Scientist: The target is an S4 domain-containing protein from Pectobacterium, with this sequence: MVGAEAADAAGKHFERVFQRHNPTEEDHLPLIVDGQAPLALIDFCSQALAEMSRSELRRLIRSGAVRVNTHKETDELAMINPEPGMLLWLGKHHRFIVR

The starting minibinder is: SEEVLRLLREFAESPELRREVAERVRKIARRYGYNENIKIVALQNVLEEYFGSKVAFRAMDVLFDALDAGIEFESDEARIEYIARRALERLERQ

Here is the predicted structure of the unmutated complex.
């Protein structure tokens, strides 16, 4: 699966995740999950968008604005087992793909 | 706006444009392993690139509503046609 293009893109994603988002033709943020899986949805979201408070994340989740892959998940304590290629949607403006 | 309406109408009324969007989505998804979930992110990205975020958001609202309702699509092209036409219909009723 991984070719030279995929490896190069992964390297660039890693740098940008730790420094700043840089939209490309894929226009989605890579998500590298630290720590053990499974983890609660709110912790998963917090790793994806650290600048958003847990209160805001909880509200976003409970209002139905968060999806894992395409499934709406409203329980912030739902256990998520991240896998490469898994999507996380935080409203309309933030979308992530696990790497 | 009048620009958004014009763009949605073009999108809804051009099979060639919709096919181009579908092929671009599949190209992106191929890079990431032919995952139906990836096609959905790719679709939003392609729509934003071609038509801007206002059109893309309206189309994606339709798509997620359809997925929540359990609607399944026979092909990428069928899904894209559905969301284009429904998004246009919604805007025309405003």
């Amino acid at each position: 699966m991984v070719g030279a293009e995929a490896a190069d893109a992964a390297g660039k994603h890693f740098e940008r995740v730790f420094q700043r988002h840089n939209p490309t033709e894929e226009d989605h943020l890579p998500l590298i999950v630290d720590g053990q899986a499974p983890l609660a949805l709110i912790d998963f979201c917090s790793q994806a968008l650290a600048e958003m408070s847990r209160s805001e994340l909880r509200r976003l989740i409970r209002s139905g604005a968060v999806r894992v892959n395409t499934h709406k998940e409203t329980d912030e304590l739902a256990m998520i087992n991240p896998e490469p290629g898994m999507l996380l949607w935080l409203g309309k403006h933030h979308r992530f793909i696990v790497r | 706006s009048e620009e958004v309406l014009r763009l949605l109408r073009e999108f809804a009324e051009s099979p060639e444009l919709r096919r181009e969007v579908a092929e671009r989505v599949r190209k992106i998804a191929r890079r990431y392993g032919y995952n139906e979930n990836i096609k959905i992110v790719a679709l939003q990205n392609v729509l934003e690139e071609y038509f801007g975020s206002k059109v893309a958001f309206r189309a994606m609202d339709v798509l997620f509503d359809a997925l929540d309702a359990g609607i399944e699509f026979e092909s990428d092209e069928a899904r894209i046609e559905y969301i284009a036409r429904r998004a246009l219909e919604r805007l025309e009723r405003q």

Colleague: Every structure and binding effect we discuss is computed rather than measured.

Scientist: The first trial is Q44Y/N45D. Binder Gln44 hydrogen-bonds to the backbone of target Lys92 and rests against target Arg95, to which binder Asn45 hydrogen-bonds. Would these swaps be a step backward?

Colleague: No, the prediction is more like standing still, so the starting design remains the parent, our best so far. Tyr44 keeps only the Arg95 contact, Asp45 meets target Pro23, and binder Glu48 loses its salt bridge to Arg95 as the binder shifts.

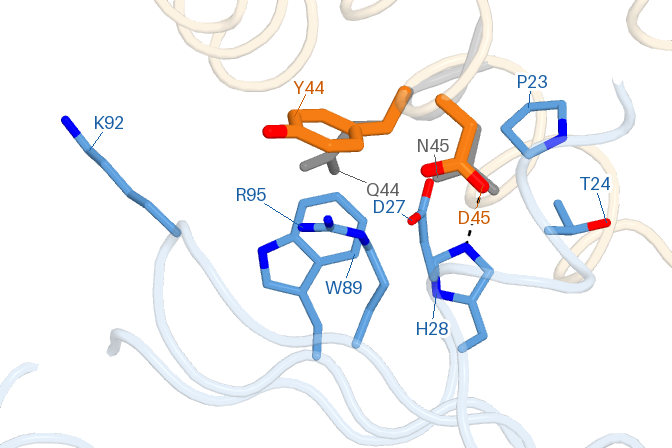
Q44Y/N45D near target Pro23, Lys92 and Arg95, with old side chains gray, new ones orange and target residues blue. Each close-up shows one of several predicted models, with close polar atoms joined by dashes; the text counts only contacts that most of the models share.

Scientist: Binder Arg31, in helix 2, has no lasting target contact. Is R31D neutral for binding?

Colleague: Yes, predicted neutral, and it isn't kept. Asp31 finds no partner either, which may be why reversing the charge matters little.

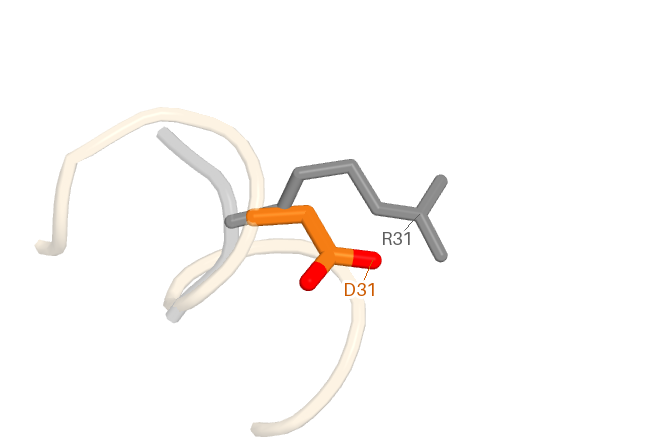
R31D, with no target residue near enough to draw.

Scientist: Binder Tyr32, in a loop, grazes target Arg99. Tell me what Y32A does to affinity.

Colleague: It leaves predicted affinity about unchanged, so the parent stays. Ala32 only brushes target Glu25, His28 and Arg99, and the ring appears dispensable here.

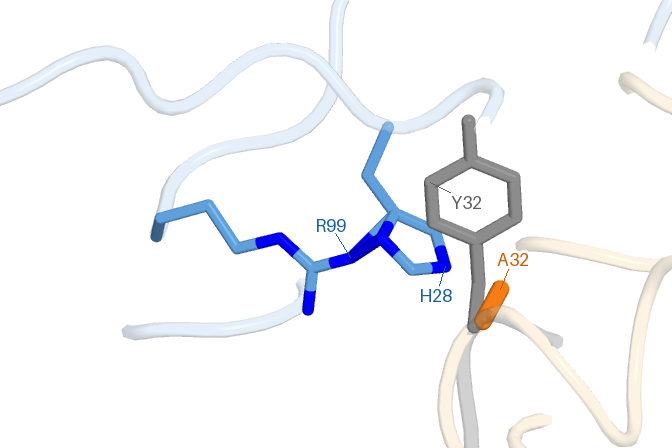
Y32A beside target His28 and Arg99.

Scientist: In helix 4, binder Asp61 forms a salt bridge with target Lys92, and binder Phe64 lies against target Arg67 and Trp89. Would D61E/F64I be a gain or a loss?

Colleague: A large predicted loss, so both are dropped. No reliable bound arrangement emerges. Isoleucine lacks the flat ring that suits tryptophan and arginine, and glutamate's extra length may misplace the charge, but either could be responsible.

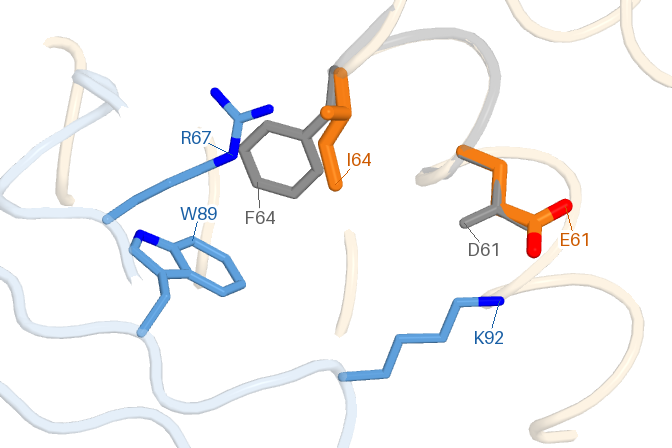
D61E/F64I overlaid on the parent's pose, near target Arg67, Trp89 and Lys92.

Scientist: R31E/Y32E/V41D changes those peripheral binder positions 31 and 32, plus Val41 in helix 3, which touches target Leu87 and Trp89. A step backward?

Colleague: Yes, modelled binding worsens, and the parent stays. Glu32 gains a salt bridge to target Arg99, while Asp41 gains one to target Arg95 and a hydrogen bond to target His28. These may not repay losing the Trp89 contact and putting a charge against hydrophobic Leu87.

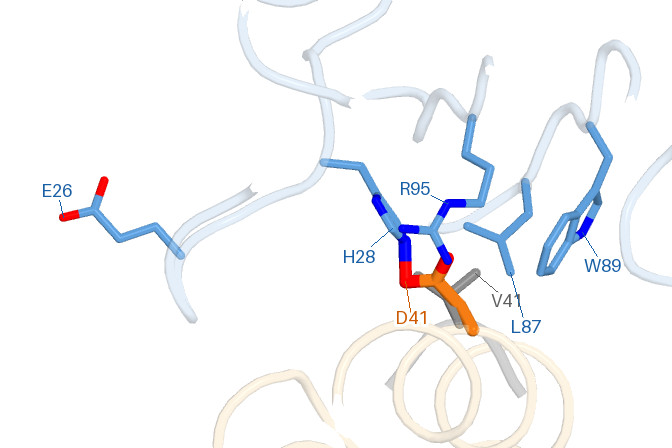
V41D among target His28, Leu87, Trp89 and Arg95.

Scientist: Binder Gln44 bonds to target Lys92's backbone, binder Phe57 touches target Lys92 and His93, and binder Asp68 pairs with target Arg67 and Lys72. Is Q44R/F57M/D68E neutral?

Colleague: No, it's predicted to be detrimental and isn't kept. The binder's placement is uncertain, so contacts can't explain it. Arg44 might be repelled by this positively charged patch.

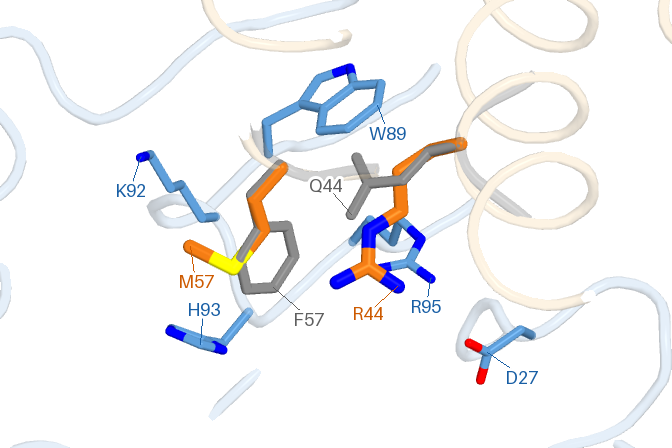
Q44R/F57M overlaid on the parent's pose, near target Lys92, His93 and Arg95.

Scientist: Binder Glu20, in helix 2, and Asp65, in helix 4, lack stable target contacts. What does E20K/D65E do to affinity?

Colleague: Computed affinity hardly moves, so the parent stands. Lys20 skims target Phe18, and Glu65 remains unengaged. The shifted binder picks up contacts elsewhere with target Phe14 and Phe18, without evident benefit.

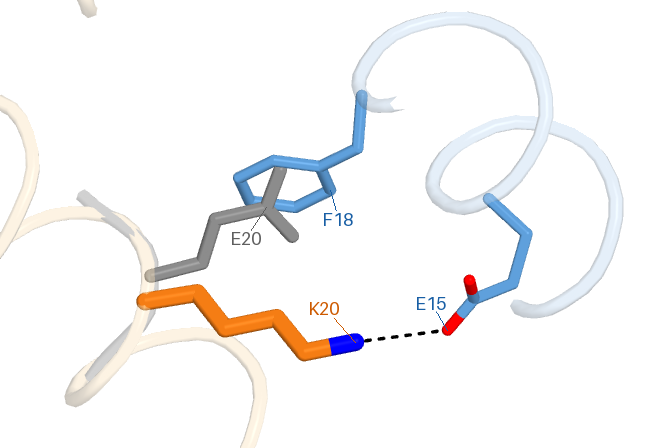
E20K near target Glu15 and Phe18.

Scientist: Binder Phe64 sits against target Arg67 and Trp89, and binder Leu67 against target Thr70. Would F64M/L67M be a gain or a loss?

Colleague: Neither one, by prediction, and neither swap is kept. Both methionines retain those partners, and Met67 also reaches Trp89, though binder Val41 loses its hydrophobic contacts. Flexible, nonpolar methionine can apparently stand in for the ring, at least in this pair.

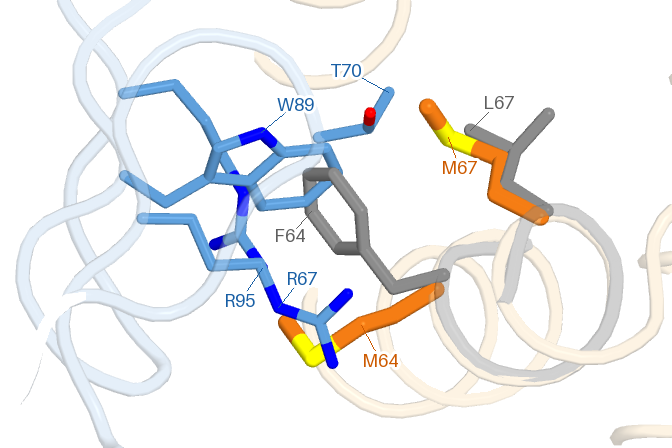
F64M/L67M against target Arg67, Thr70 and Trp89.

Scientist: Y32F/N45R/L67I replaces binder residues that graze target Arg99, hydrogen-bond to target Arg95 and touch target Thr70, respectively. Would that set binding back?

Colleague: No, it's expected to stand still, leaving the parent in place. Phe32 has no regular partner, Arg45 brushes target Pro23 and Thr24, and Ile67 keeps Thr70. New contacts elsewhere with target Phe14 may offset the lost bond.

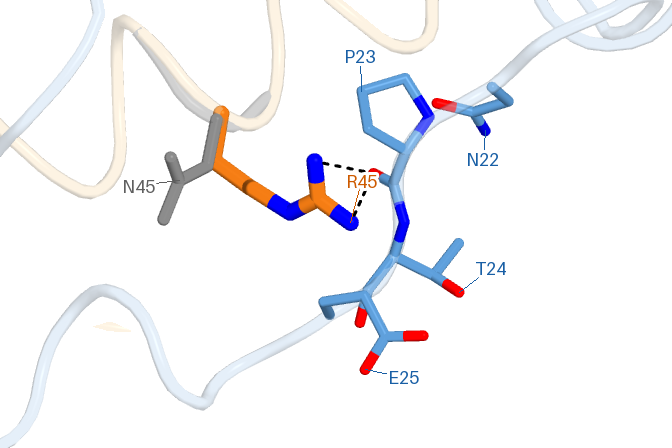
N45R near target Pro23 and Thr24.

Scientist: Binder Ile28 has no lasting contact, binder Asn37 bonds to target Asn69 and touches target Leu87, and binder Gln44 bonds to target Lys92. Is I28E/N37F/Q44M neutral?

Colleague: Yes, neutral as modelled, so the parent stays. Glu28 grazes target Pro23, Phe37 covers target Asn69, Thr70 and Leu87, and Met44 leans on target Arg95. Added packing may balance the missing hydrogen bonds.

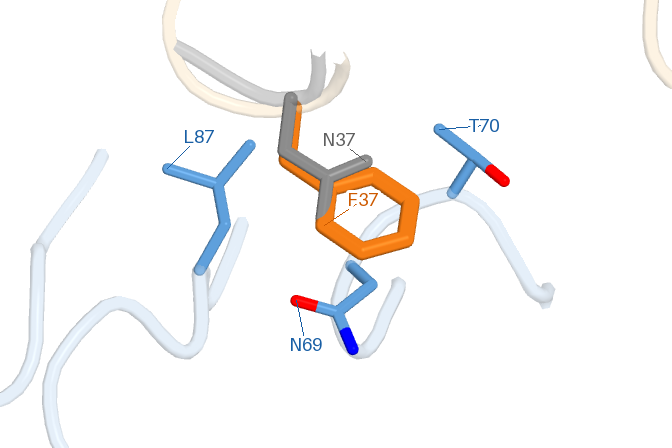
N37F against target Asn69, Thr70 and Leu87.

Scientist: R24E/Y32R/E48K changes the binder's Arg24 in helix 2, its Tyr32 near target Arg99, and its Glu48, which pairs with target Arg95. Tell me what that does to affinity.

Colleague: It lowers predicted affinity sharply and is discarded. No dependable pose emerges. Placing positive charges near target arginines plausibly causes repulsion, though no single swap can be blamed.

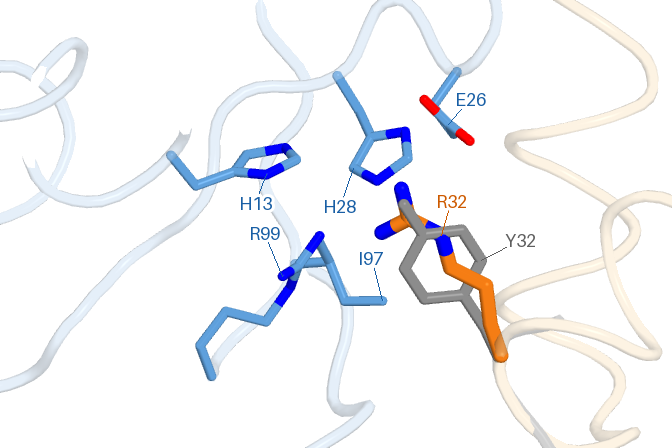
Y32R overlaid on the parent's pose, near target His28, Ile97 and Arg99.

Scientist: Binder Glu20 has no stable partner, and binder Asn45 hydrogen-bonds to target Arg95. Would E20K/N45D be a gain or a loss?

Colleague: A predicted gain, and this becomes the parent. Asp45 forms a salt bridge with Arg95, taking over from binder Glu48, while Lys20 stays unengaged. That charge pairing is the likelier cause, but neither swap is tested alone, and both appear in earlier neutral trials.

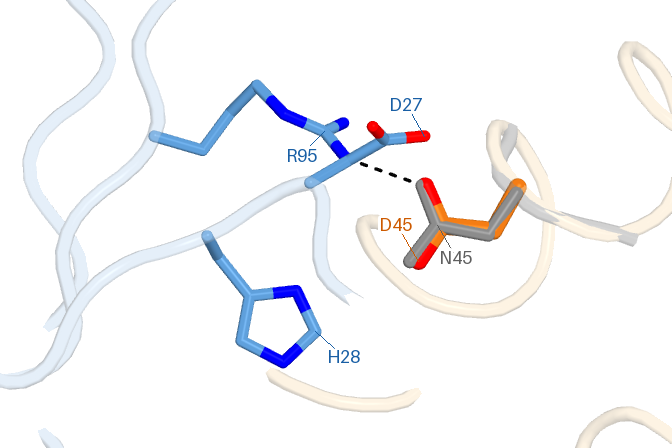
N45D near target Asp27, His28 and Arg95.

Scientist: In this parent, binder Gln44 still bonds to target Lys92's backbone. Would Q44Y alone be a step backward?

Colleague: Yes, predicted binding worsens, so Gln44 stays. Tyr44 rests on target Arg95 without the backbone bond, and the salt bridges from binder Asp45 and Asp61 disappear. The bulky ring seems to disturb this polar network, which could also have masked a benefit from Asp45 in the first trial.

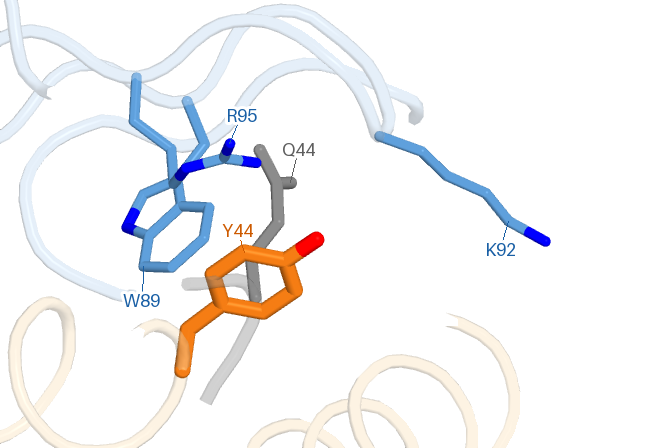
Q44Y among target Trp89, Lys92 and Arg95.

Scientist: In the binder's helix 3, Asn35 grazes target Gly85, Asn37 contacts target Asn69 and Leu87, and Phe51 has no steady partner. Is N35Y/N37Q/F51Y neutral?

Colleague: No, it's predicted to be beneficial, and all three enter the parent. Gln37 gives up the Asn69 bond and lies against Gly85 and Leu87. Neither new tyrosine holds a contact, but binder Tyr34 now settles on target Pro84, Gly85 and Ile97. The benefit may come from that repositioning.

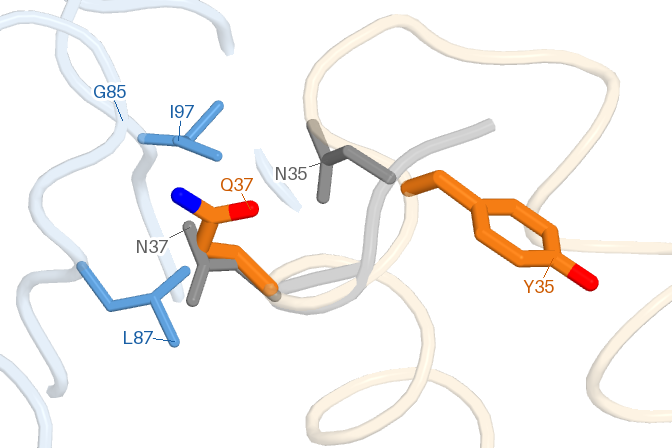
N35Y/N37Q near target Gly85, Leu87 and Ile97.

Scientist: Binder Ile40 and Phe64 both touch target Trp89, and Phe64 also meets target Arg67 and Thr70. What does I40L/F64Q do to affinity?

Colleague: It greatly lowers computed affinity, so the parent stays. The binder can't be placed reliably. Polar glutamine probably covers Trp89 poorly, although leucine's different shape could contribute.

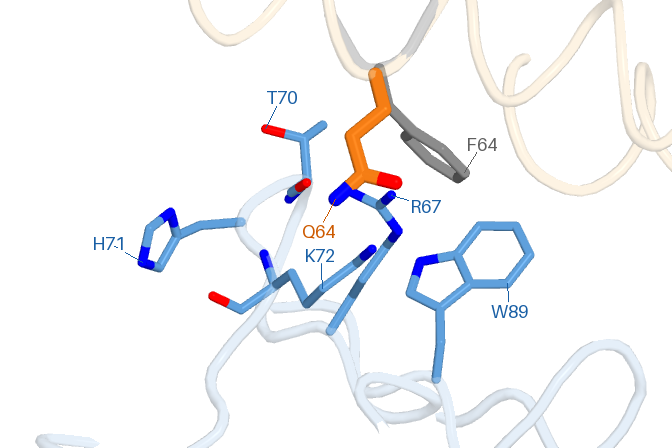
F64Q overlaid on the parent's pose, near target Arg67, Thr70 and Trp89.

Scientist: Binder Asp68 now touches and hydrogen-bonds to target Thr70. Would D68N be a gain or a loss?

Colleague: A gain in predicted binding, and it's carried forward. Asn68 hydrogen-bonds to Thr70's backbone and side chain, and to target His71. Asp68 no longer has its original salt bridges, so removing the charge probably costs little, while the amide can donate hydrogen bonds as well as accept them.

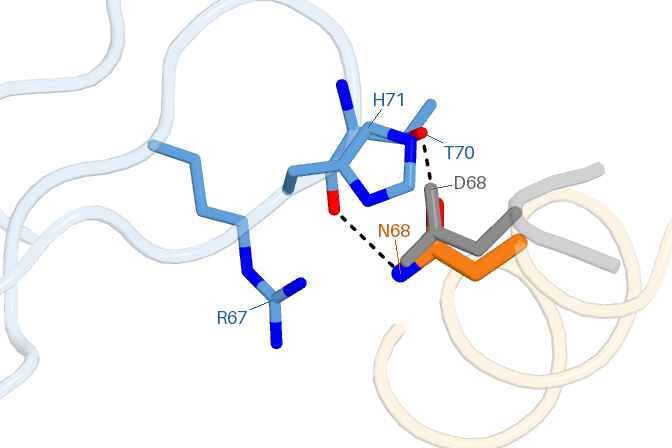
D68N beside target Arg67, Thr70 and His71.

Scientist: Binder Phe57 rests against target Lys92, which forms a salt bridge with binder Asp61. Would F57L/D61Y be a step backward?

Colleague: Yes, a large one in modelled binding, so it's dropped. There is no trustworthy pose, but taking away both Lys92's charge partner and its aromatic neighbour is a plausible cause.

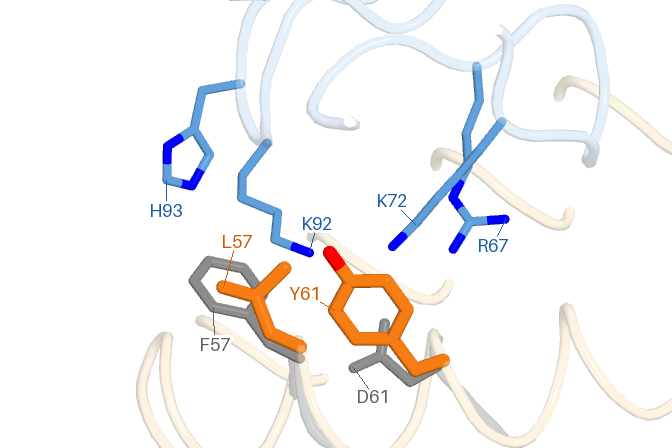
F57L/D61Y overlaid on the parent's pose, near target Lys92 and His93.

Scientist: Which design comes out best overall?

Colleague: The one carrying E20K/N35Y/N37Q/N45D/F51Y/D68N. It has a confidently modelled interface and is predicted to bind far better than the start: SEEVLRLLREFAESPELRRKVAERVRKIARRYGYYEQIKIVALQDVLEEYYGSKVAFRAMDVLFDALNAGIEFESDEARIEYIARRALERLERQ

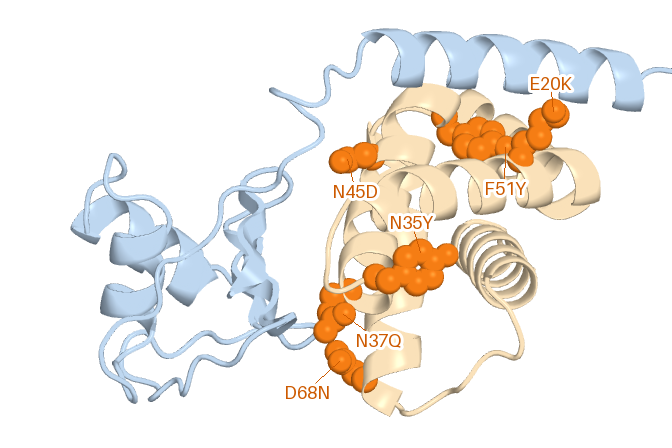
The final complex, with the target pale blue, the binder pale orange and changed side chains as orange spheres.

Scientist: So what does this target want from a binder?

Colleague: The predictions favor a nonpolar centre built from helices 3 and 4, with binder Ile40, Val41 and Phe64 covering target Trp89. Binder Tyr34, Gln37 and Ile38 extend that surface over target Pro84, Gly85, Leu87 and Ile97. Around it, they favor binder aspartates at 45 and 61, facing target Arg95 and Lys92, with binder Phe57 alongside that lysine. Amides suit binder positions 44 and 68, where they reach the target's backbone.

They argue against tyrosine at binder position 44. Judging only from combined swaps, they also disfavor a charge at 41, isoleucine or glutamine at 64, replacing Phe57 and Asp61, and positive charges at 32, 44 or 48. Methionine appears tolerated at 44, 64 and 67, but brings no predicted gain.